Interviewer: What are we starting from? The target is elongation factor Ts from the Bacteroidota/Chlorobiota group, possibly a single domain of it: MHPGNKLASLVGFNLSSVDNIEDIGKNIAMQIAAMNPLGLNEADITQDIIDKEVEIGKDLARQEGKPEEMLEKIAMGRLKKFFKENTLINQTYIKDSKKTVMQYLKDANTDLRIGSFKRVSLG

The binder is a nanobody, numbered sequentially along its chain: QVQLQESGGGLVQAGGSLTLSCAVSGLTRVINDTGWFRQAPGKEREFVAAITSILDSTYYTDSVKGRFTISRDNAKNTVFLQMNSLKPEDTAVYYCAAEDEISLDEVDSEGNYDYWGQGTQVTVSS

Computed backbone of the complex, before any changes:
């Protein structure tokens, strides 16, 4: 959680009896506040968003003078970055850059999953 | 633990066909790129084909375009490489490779893939 910002984040897990679950929850809430994911995983990203990101990526590559035959490959790379940055479980964990959020959860308990989360700007 | 198991290799006459399969288990995500690479004796391992998890886009090295087709069965977590019109030059050990964590490397780069199978031998006789 970022001091001085009017943000609140909440996270729900599928399990309650995991060791250090309160600390894990606090760490994930900090992740959500800092990195503002659009959703939990890839399924939360709509096809409309995917299509727009692909089109943007192709247009940017075209403007940079990239050959037409390379545009889809470049746009795919940009789309993968978009997913990695904007879905919670795929984000690089801010407290340990060697892990994703999913790996952090699995290291604590192989069955631990985030069920839901909320990020709210308190005005 | 991630496991990749190739099957379908063997000996075939030039002009023949084989289908390779790669069963993938233990990945942390449902959406992962999967690729095939091959290594002929005395040569570096080279990219053959890949299928992306996003958009189901397919990519092929030039020497196999029109002859090889990569496909995926999500219900079985299995990726296939259909190899038609096989040539002696296709003789190699074929490796399946899977992305587990989202990689920002090129889809035809070995660095895009975190896990590799043990390989299956394909031998094309003249």
């Amino acid at each position: 959680m970022h001091p001085g910002n009017k943000l609140a984040s909440l996270v729900g897990f599928n399990l309650s009896s995991v060791d250090n679950i309160e600390d894990i929850g606090k760490n994930i809430a900090m992740q959500i506040a800092a990195m503002n994911p659009l959703g939990l995983n890839e399924a939360d990203i709509t096809q409309d968003i995917i299509d727009k990101e692909v089109e943007i990526g192709k247009d940017l590559a075209r403007q940079e003078g990239k050959p037409e035959e390379m545009l889809e490959k470049i746009a795919m790379g940009r789309l993968k970055k978009f997913f990695k940055e904007n879905t919670l479980i795929n984000q690089t964990y801010i407290k340990d850059s060697k892990k994703t959020v999913m790996q952090y959860l699995k290291d604590a308990n192989t069955d631990l999953r985030i069920g839901s989360f909320k990020r709210v700007s308190l005005g | 633990q991630v496991q990749l198991q190739e099957s379908g290799g063997g000996l075939v006459q030039a002009g023949g066909s084989l289908t390779l399969s790669c069963a993938v288990s233990g990945l942390t995500r449902v959406i992962n790129d999967t690729g095939w690479f091959r290594q002929a004796p005395g040569k570096e391992r080279e990219f053959v084909a890949a299928i992306t998890s996003i958009l189901d886009s397919t990519y092929y090295t030039d020497s196999v375009k029109g002859r090889f087709t990569i496909s995926r069965d999500n219900a079985k977590n299995t990726v296939f490489l259909q190899m038609n019109s096989l040539k002696p030059e296709d003789t190699a050990v074929y490796y399946c490779a899977a992305e587990d964590e989202i990689s920002l490397d090129e889809v035809d780069s070995e660095g895009n893939y975190d896990y590799w199978g043990q390989g299956t031998q394909v031998t094309v006789s003249s």

Designer: Structures and binding changes alike are computed predictions, not measurements. The nanobody sits against a largely helical surface. Its CDR2 lays T52, I54 and L55 on the target's M76. Its D33, E99 and N112 converge on target K80, while E106 and D108 pair with target K73. In CDR1, R29 forms a salt bridge with target E42. This design is our first template.

Interviewer: What does R29L+D33Q+I102L do?

Designer: It comes out far behind in the prediction, with no reliable pose. The binder gives up the charges that pair R29 with target E42 and D33 with K80, and reshapes CDR3's I102, which rests against target K80, F83, K84 and N90. Any of these could be responsible.

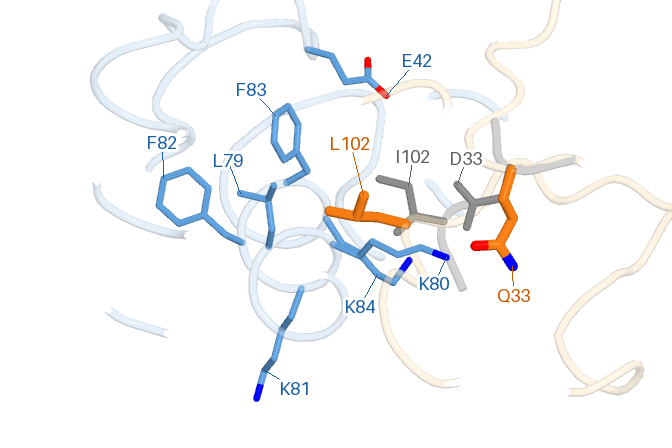
I102L and D33Q laid onto the template's pose near target E42, K80, F83 and K84, with old side chains gray, new ones orange and target residues blue. Each close-up shows one of several predicted models, with close polar atoms joined by dashes; some don't hold up in repeat predictions, and the text doesn't count them.

Interviewer: And Y59R+I102Q+N112W?

Designer: That is predicted to weaken binding greatly, and no convincing placement emerges. Arginine puts a positive charge where CDR2's Y59 leans on target K73, glutamine makes position 102 polar, and bulky tryptophan replaces N112's hydrogen bond to target K80. Their effects can't be separated.

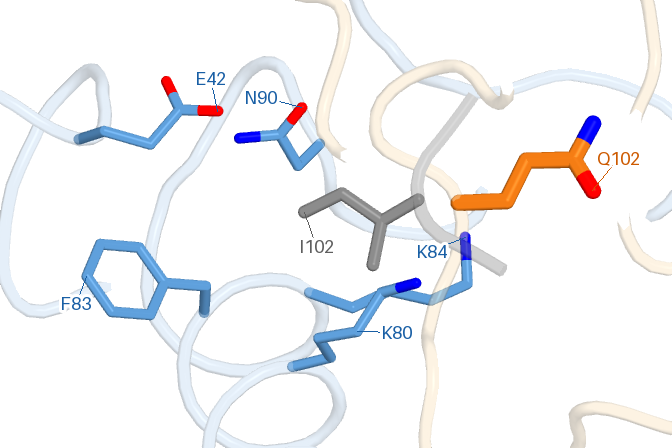
I102Q overlaid on the template's pose, beside target K80, F83, K84 and N90.

Interviewer: What about Y59N by itself?

Designer: Predicted binding is essentially unchanged, so we keep the template. The shorter asparagine loses the tyrosine's contact with target K73, and the binder's D108 loses its salt bridge to that lysine. Neither seems essential here.

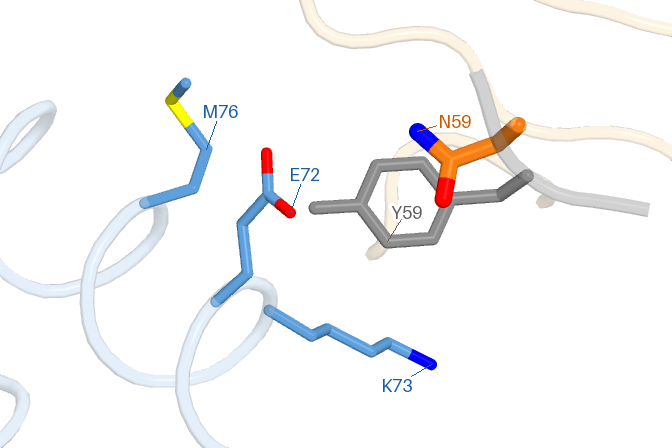
Y59N with target E72, K73 and M76.

Interviewer: How does N112E fare?

Designer: It is expected to hurt, and the pose becomes uncertain. Swapping a hydrogen bond to target K80 for an opposite charge sounds attractive, but the binder's D33 and E99 already pair with that lysine. A longer, acidic side chain may crowd them.

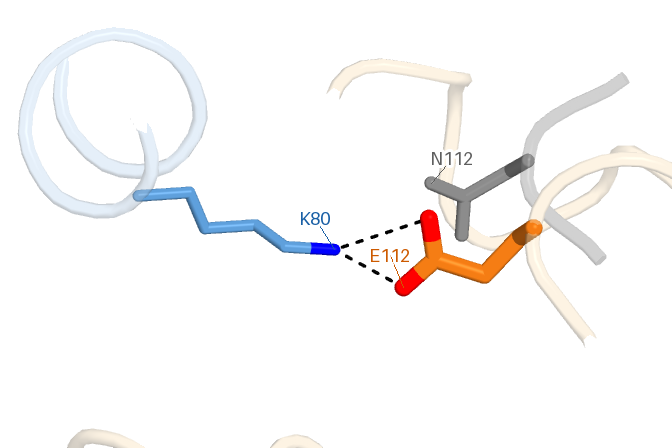
N112E next to target K80.

Interviewer: What happens with Y59H+E99Q+D108E?

Designer: The mutant falls far behind in the prediction and has no dependable pose. Y59H and D108E alter the binder residues facing target K73, while E99Q neutralizes a CDR3 partner of K80. That lost charge is a plausible cause, though it isn't isolated.

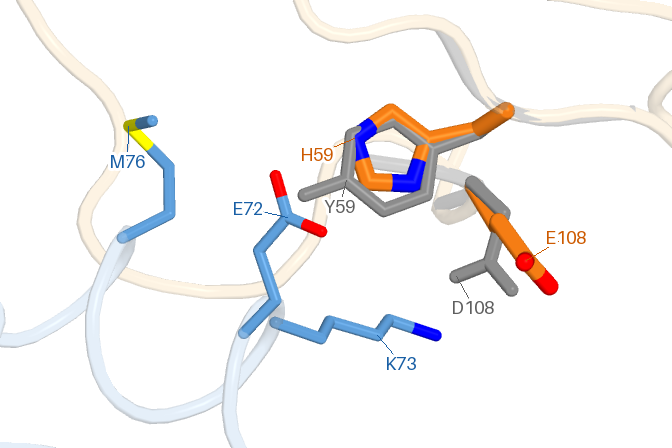
Y59H and D108E placed on the template's pose near target E72, K73 and M76.

Interviewer: And V107D, in CDR3?

Designer: It is predicted to weaken binding sharply, leaving the placement unresolved. The valine only grazes target K73, so contacts explain little. An aspartate between the binder's E106 and D108 might disturb the loop through charge repulsion.

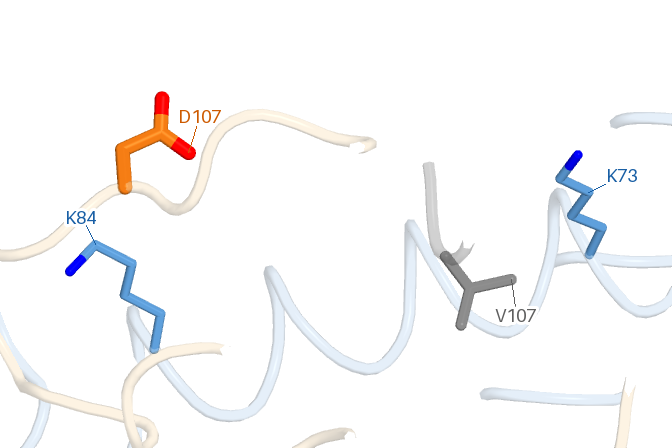
V107D superimposed on the template's pose, with target K73 and K84.

Interviewer: What does I54L do in CDR2?

Designer: It comes out ahead in the prediction and becomes the template. Leucine touches the same target residues as isoleucine: M76, L79 and F83. Both suit this hydrophobic patch. The different branching may fit more snugly, but the contacts don't show why.

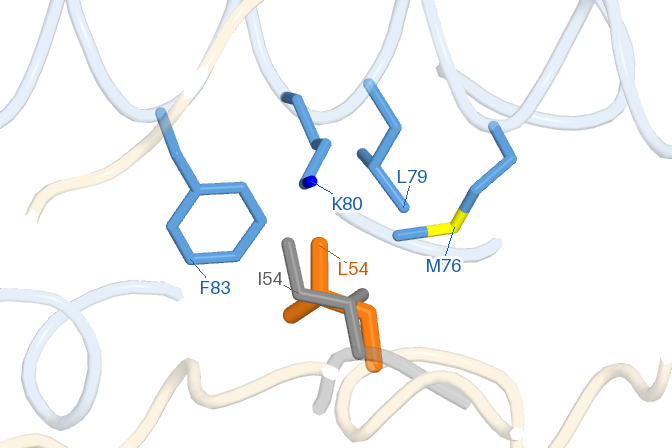
I54L against target M76, L79, K80 and F83.

Interviewer: On that template, what about E99W?

Designer: Expect it to hurt badly; the prediction finds no trustworthy pose. The binder trades a salt bridge with target K80 for a large neutral ring. Together with the mutant containing E99Q, this suggests the position needs its negative charge.

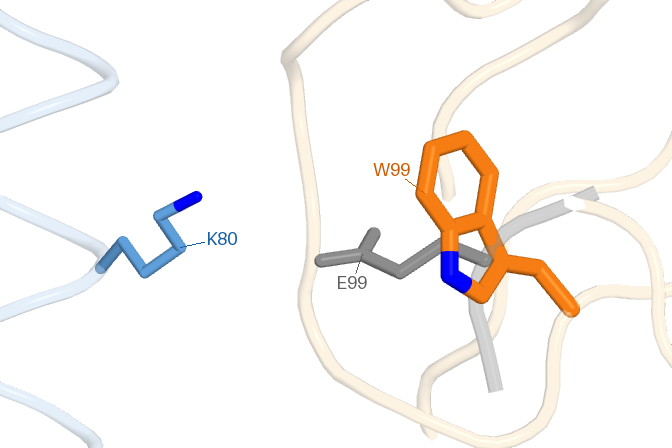
E99W beside target K80.

Interviewer: And T52L?

Designer: Predicted binding weakens a great deal, and the binder has no clear placement. T52 lies against target M76, and although leucine suits methionine chemically, it may be too large here. CDR2 could also depend on the threonine's hydroxyl for its shape.

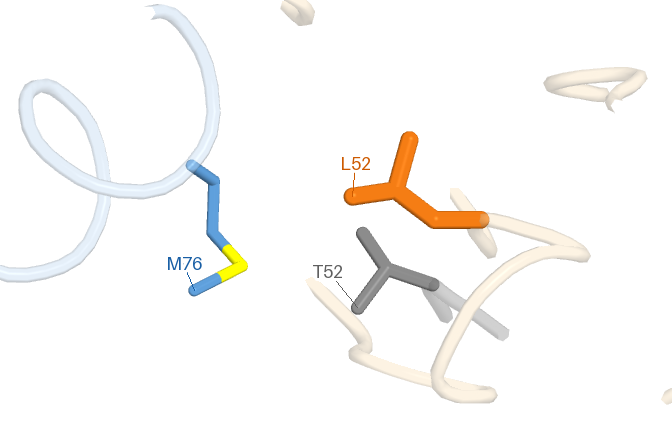
T52L beside target M76.

Interviewer: How about T34L+L54I+D108E?

Designer: This combination is predicted to strengthen binding, so it is the new template. Position 34 makes no lasting target contact before or after. The restored isoleucine at 54 keeps target M76, L79 and F83 and also reaches I50, while E108 pairs with K73 as the aspartate did. Elsewhere, the binder's D100 gains a salt bridge to target K106, and T28 and E101 meet target M102. Its R29 loses a hydrogen bond to N90 and contact with M102, and I31 leaves F83. The gain may reflect this wider adjustment, and no single mutation can claim it.

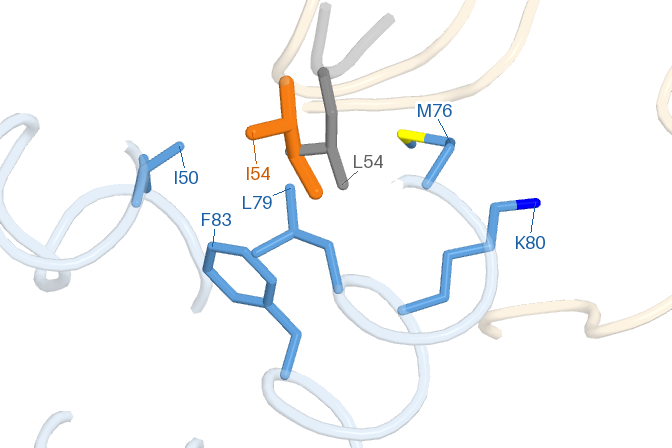
L54I among target I50, M76, L79, K80 and F83.

Interviewer: What comes of I31Y+S53G+Y113F?

Designer: It moves ahead in the prediction, and all three mutations carry into the template. In CDR1, the larger Y31 keeps target E42 and extends to A43, while R29 regains M102. G53 gives up the serine's glancing contact with target M76 and K80, and CDR3's position 113 has no stable target contact either way. Broader packing or a freer CDR2 backbone could contribute, but neither is isolated.

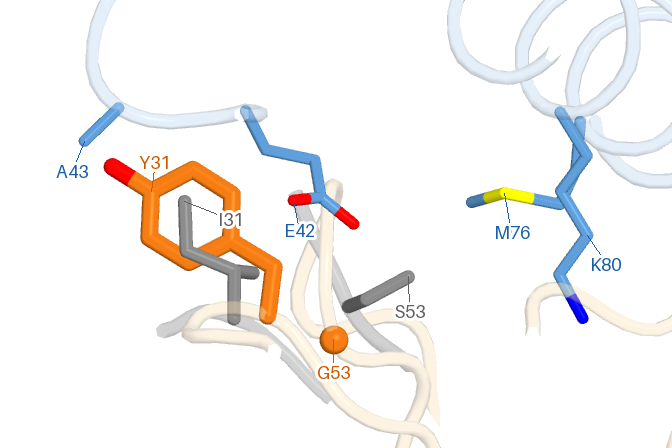
I31Y and S53G with target E42, A43, M76 and K80.

Interviewer: And R29D+D33Y+D100S?

Designer: That is expected to hurt severely, with no credible pose. Each mutation removes a salt bridge, to target E42, K80 and K106 respectively. D29 would also bring a like charge toward E42. The blame can't be divided.

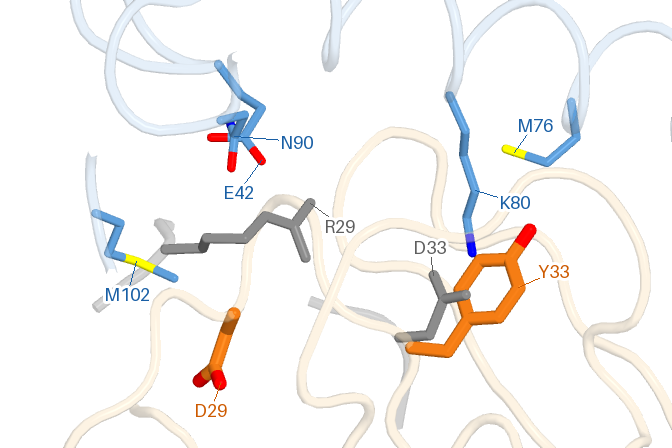
D33Y and R29D laid onto the template's pose near target E42, K80, N90 and M102.

Interviewer: What does E108Y do?

Designer: It lands far behind in the prediction. Tyrosine rests against target K73 in place of the salt bridge, and the binder shifts. Its Y31 picks up target K80 and L104 picks up G77, but T28 leaves K106, and R29 abandons E42 and M102 to sit near the like-charged K84. Since Y59N lost the bridge from position 108 at no apparent cost, the ring's bulk and the shift may matter more than the charge alone.

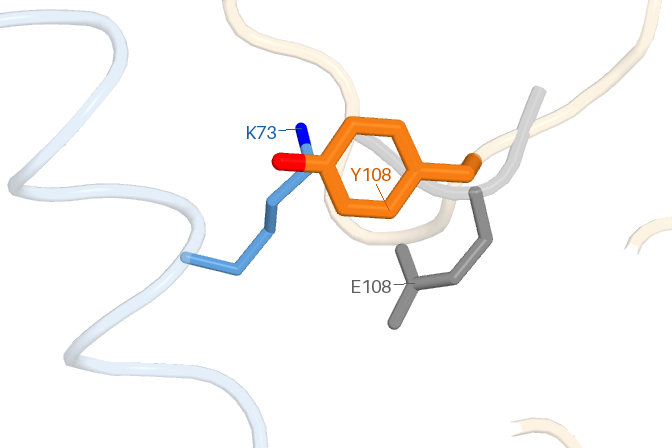
E108Y at target K73, with the template laid onto the mutant's pose.

Interviewer: And T28L+I102D+E108Y?

Designer: This is predicted to weaken binding greatly, and no firm pose remains. L28 can't offer the threonine's hydroxyl to target K106, and D102 puts a charge against target F83. E108Y already fares poorly alone, so we learn little about the other two.

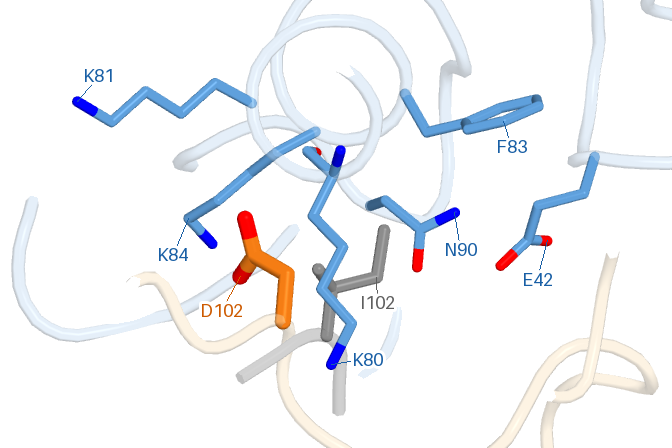
I102D overlaid on the template's pose near target K80, F83, K84 and N90.

Interviewer: What about D33L?

Designer: Alone, it is expected to hurt heavily, and the pose is unresolved. Leucine can't form the aspartate's salt bridge with target K80. The mutants containing D33Q and D33Y also fall far behind, which fits a need for that charge.

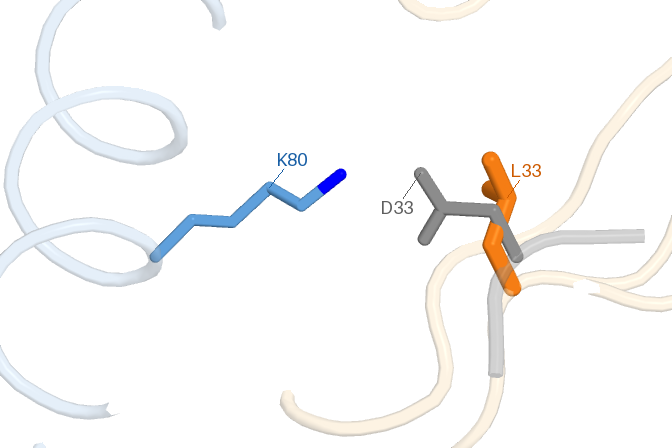
D33L next to target K80.

Interviewer: Which design stands best overall?

Designer: The template carrying I31Y+T34L+S53G+D108E+Y113F, with position 54 back at isoleucine. It is far ahead of the start in the prediction, though its modelled interface is only moderately certain. Its sequence is: QVQLQESGGGLVQAGGSLTLSCAVSGLTRVYNDLGWFRQAPGKEREFVAAITGILDSTYYTDSVKGRFTISRDNAKNTVFLQMNSLKPEDTAVYYCAAEDEISLDEVESEGNFDYWGQGTQVTVSS

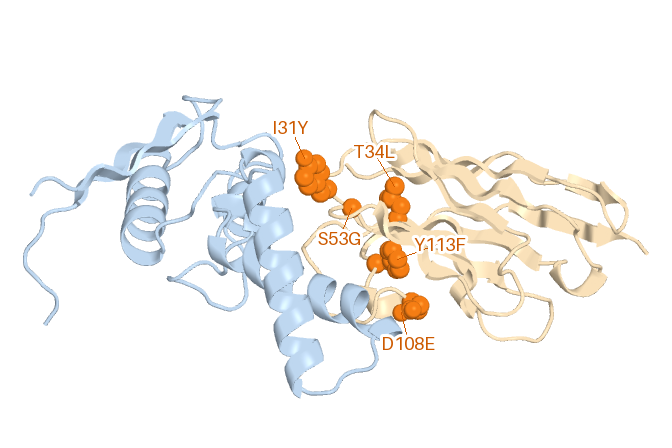
The whole final complex, with the target pale blue, the binder pale orange and side chains that differ from the start as orange spheres.

Interviewer: So what does this target want from a binder?

Designer: The predictions favor acidic D33 and E99 around target K80, with a neutral asparagine at 112. They favor leucine or isoleucine at 54 on the hydrophobic patch around target L79 and F83, with a small threonine at 52 against M76. Target K73 is met by the binder's E106 and an acid at 108, while Y59 appears replaceable.

The best design also pairs R29 with target E42 and D100 with K106, and packs Y31 on E42 and A43 and I102 on F83, though none of those binder positions is changed alone. The predictions argue against hydrophobic replacements at 33 and 99, leucine at 52, tyrosine at 108, and extra acids at 107 or 112, even with a target lysine nearby.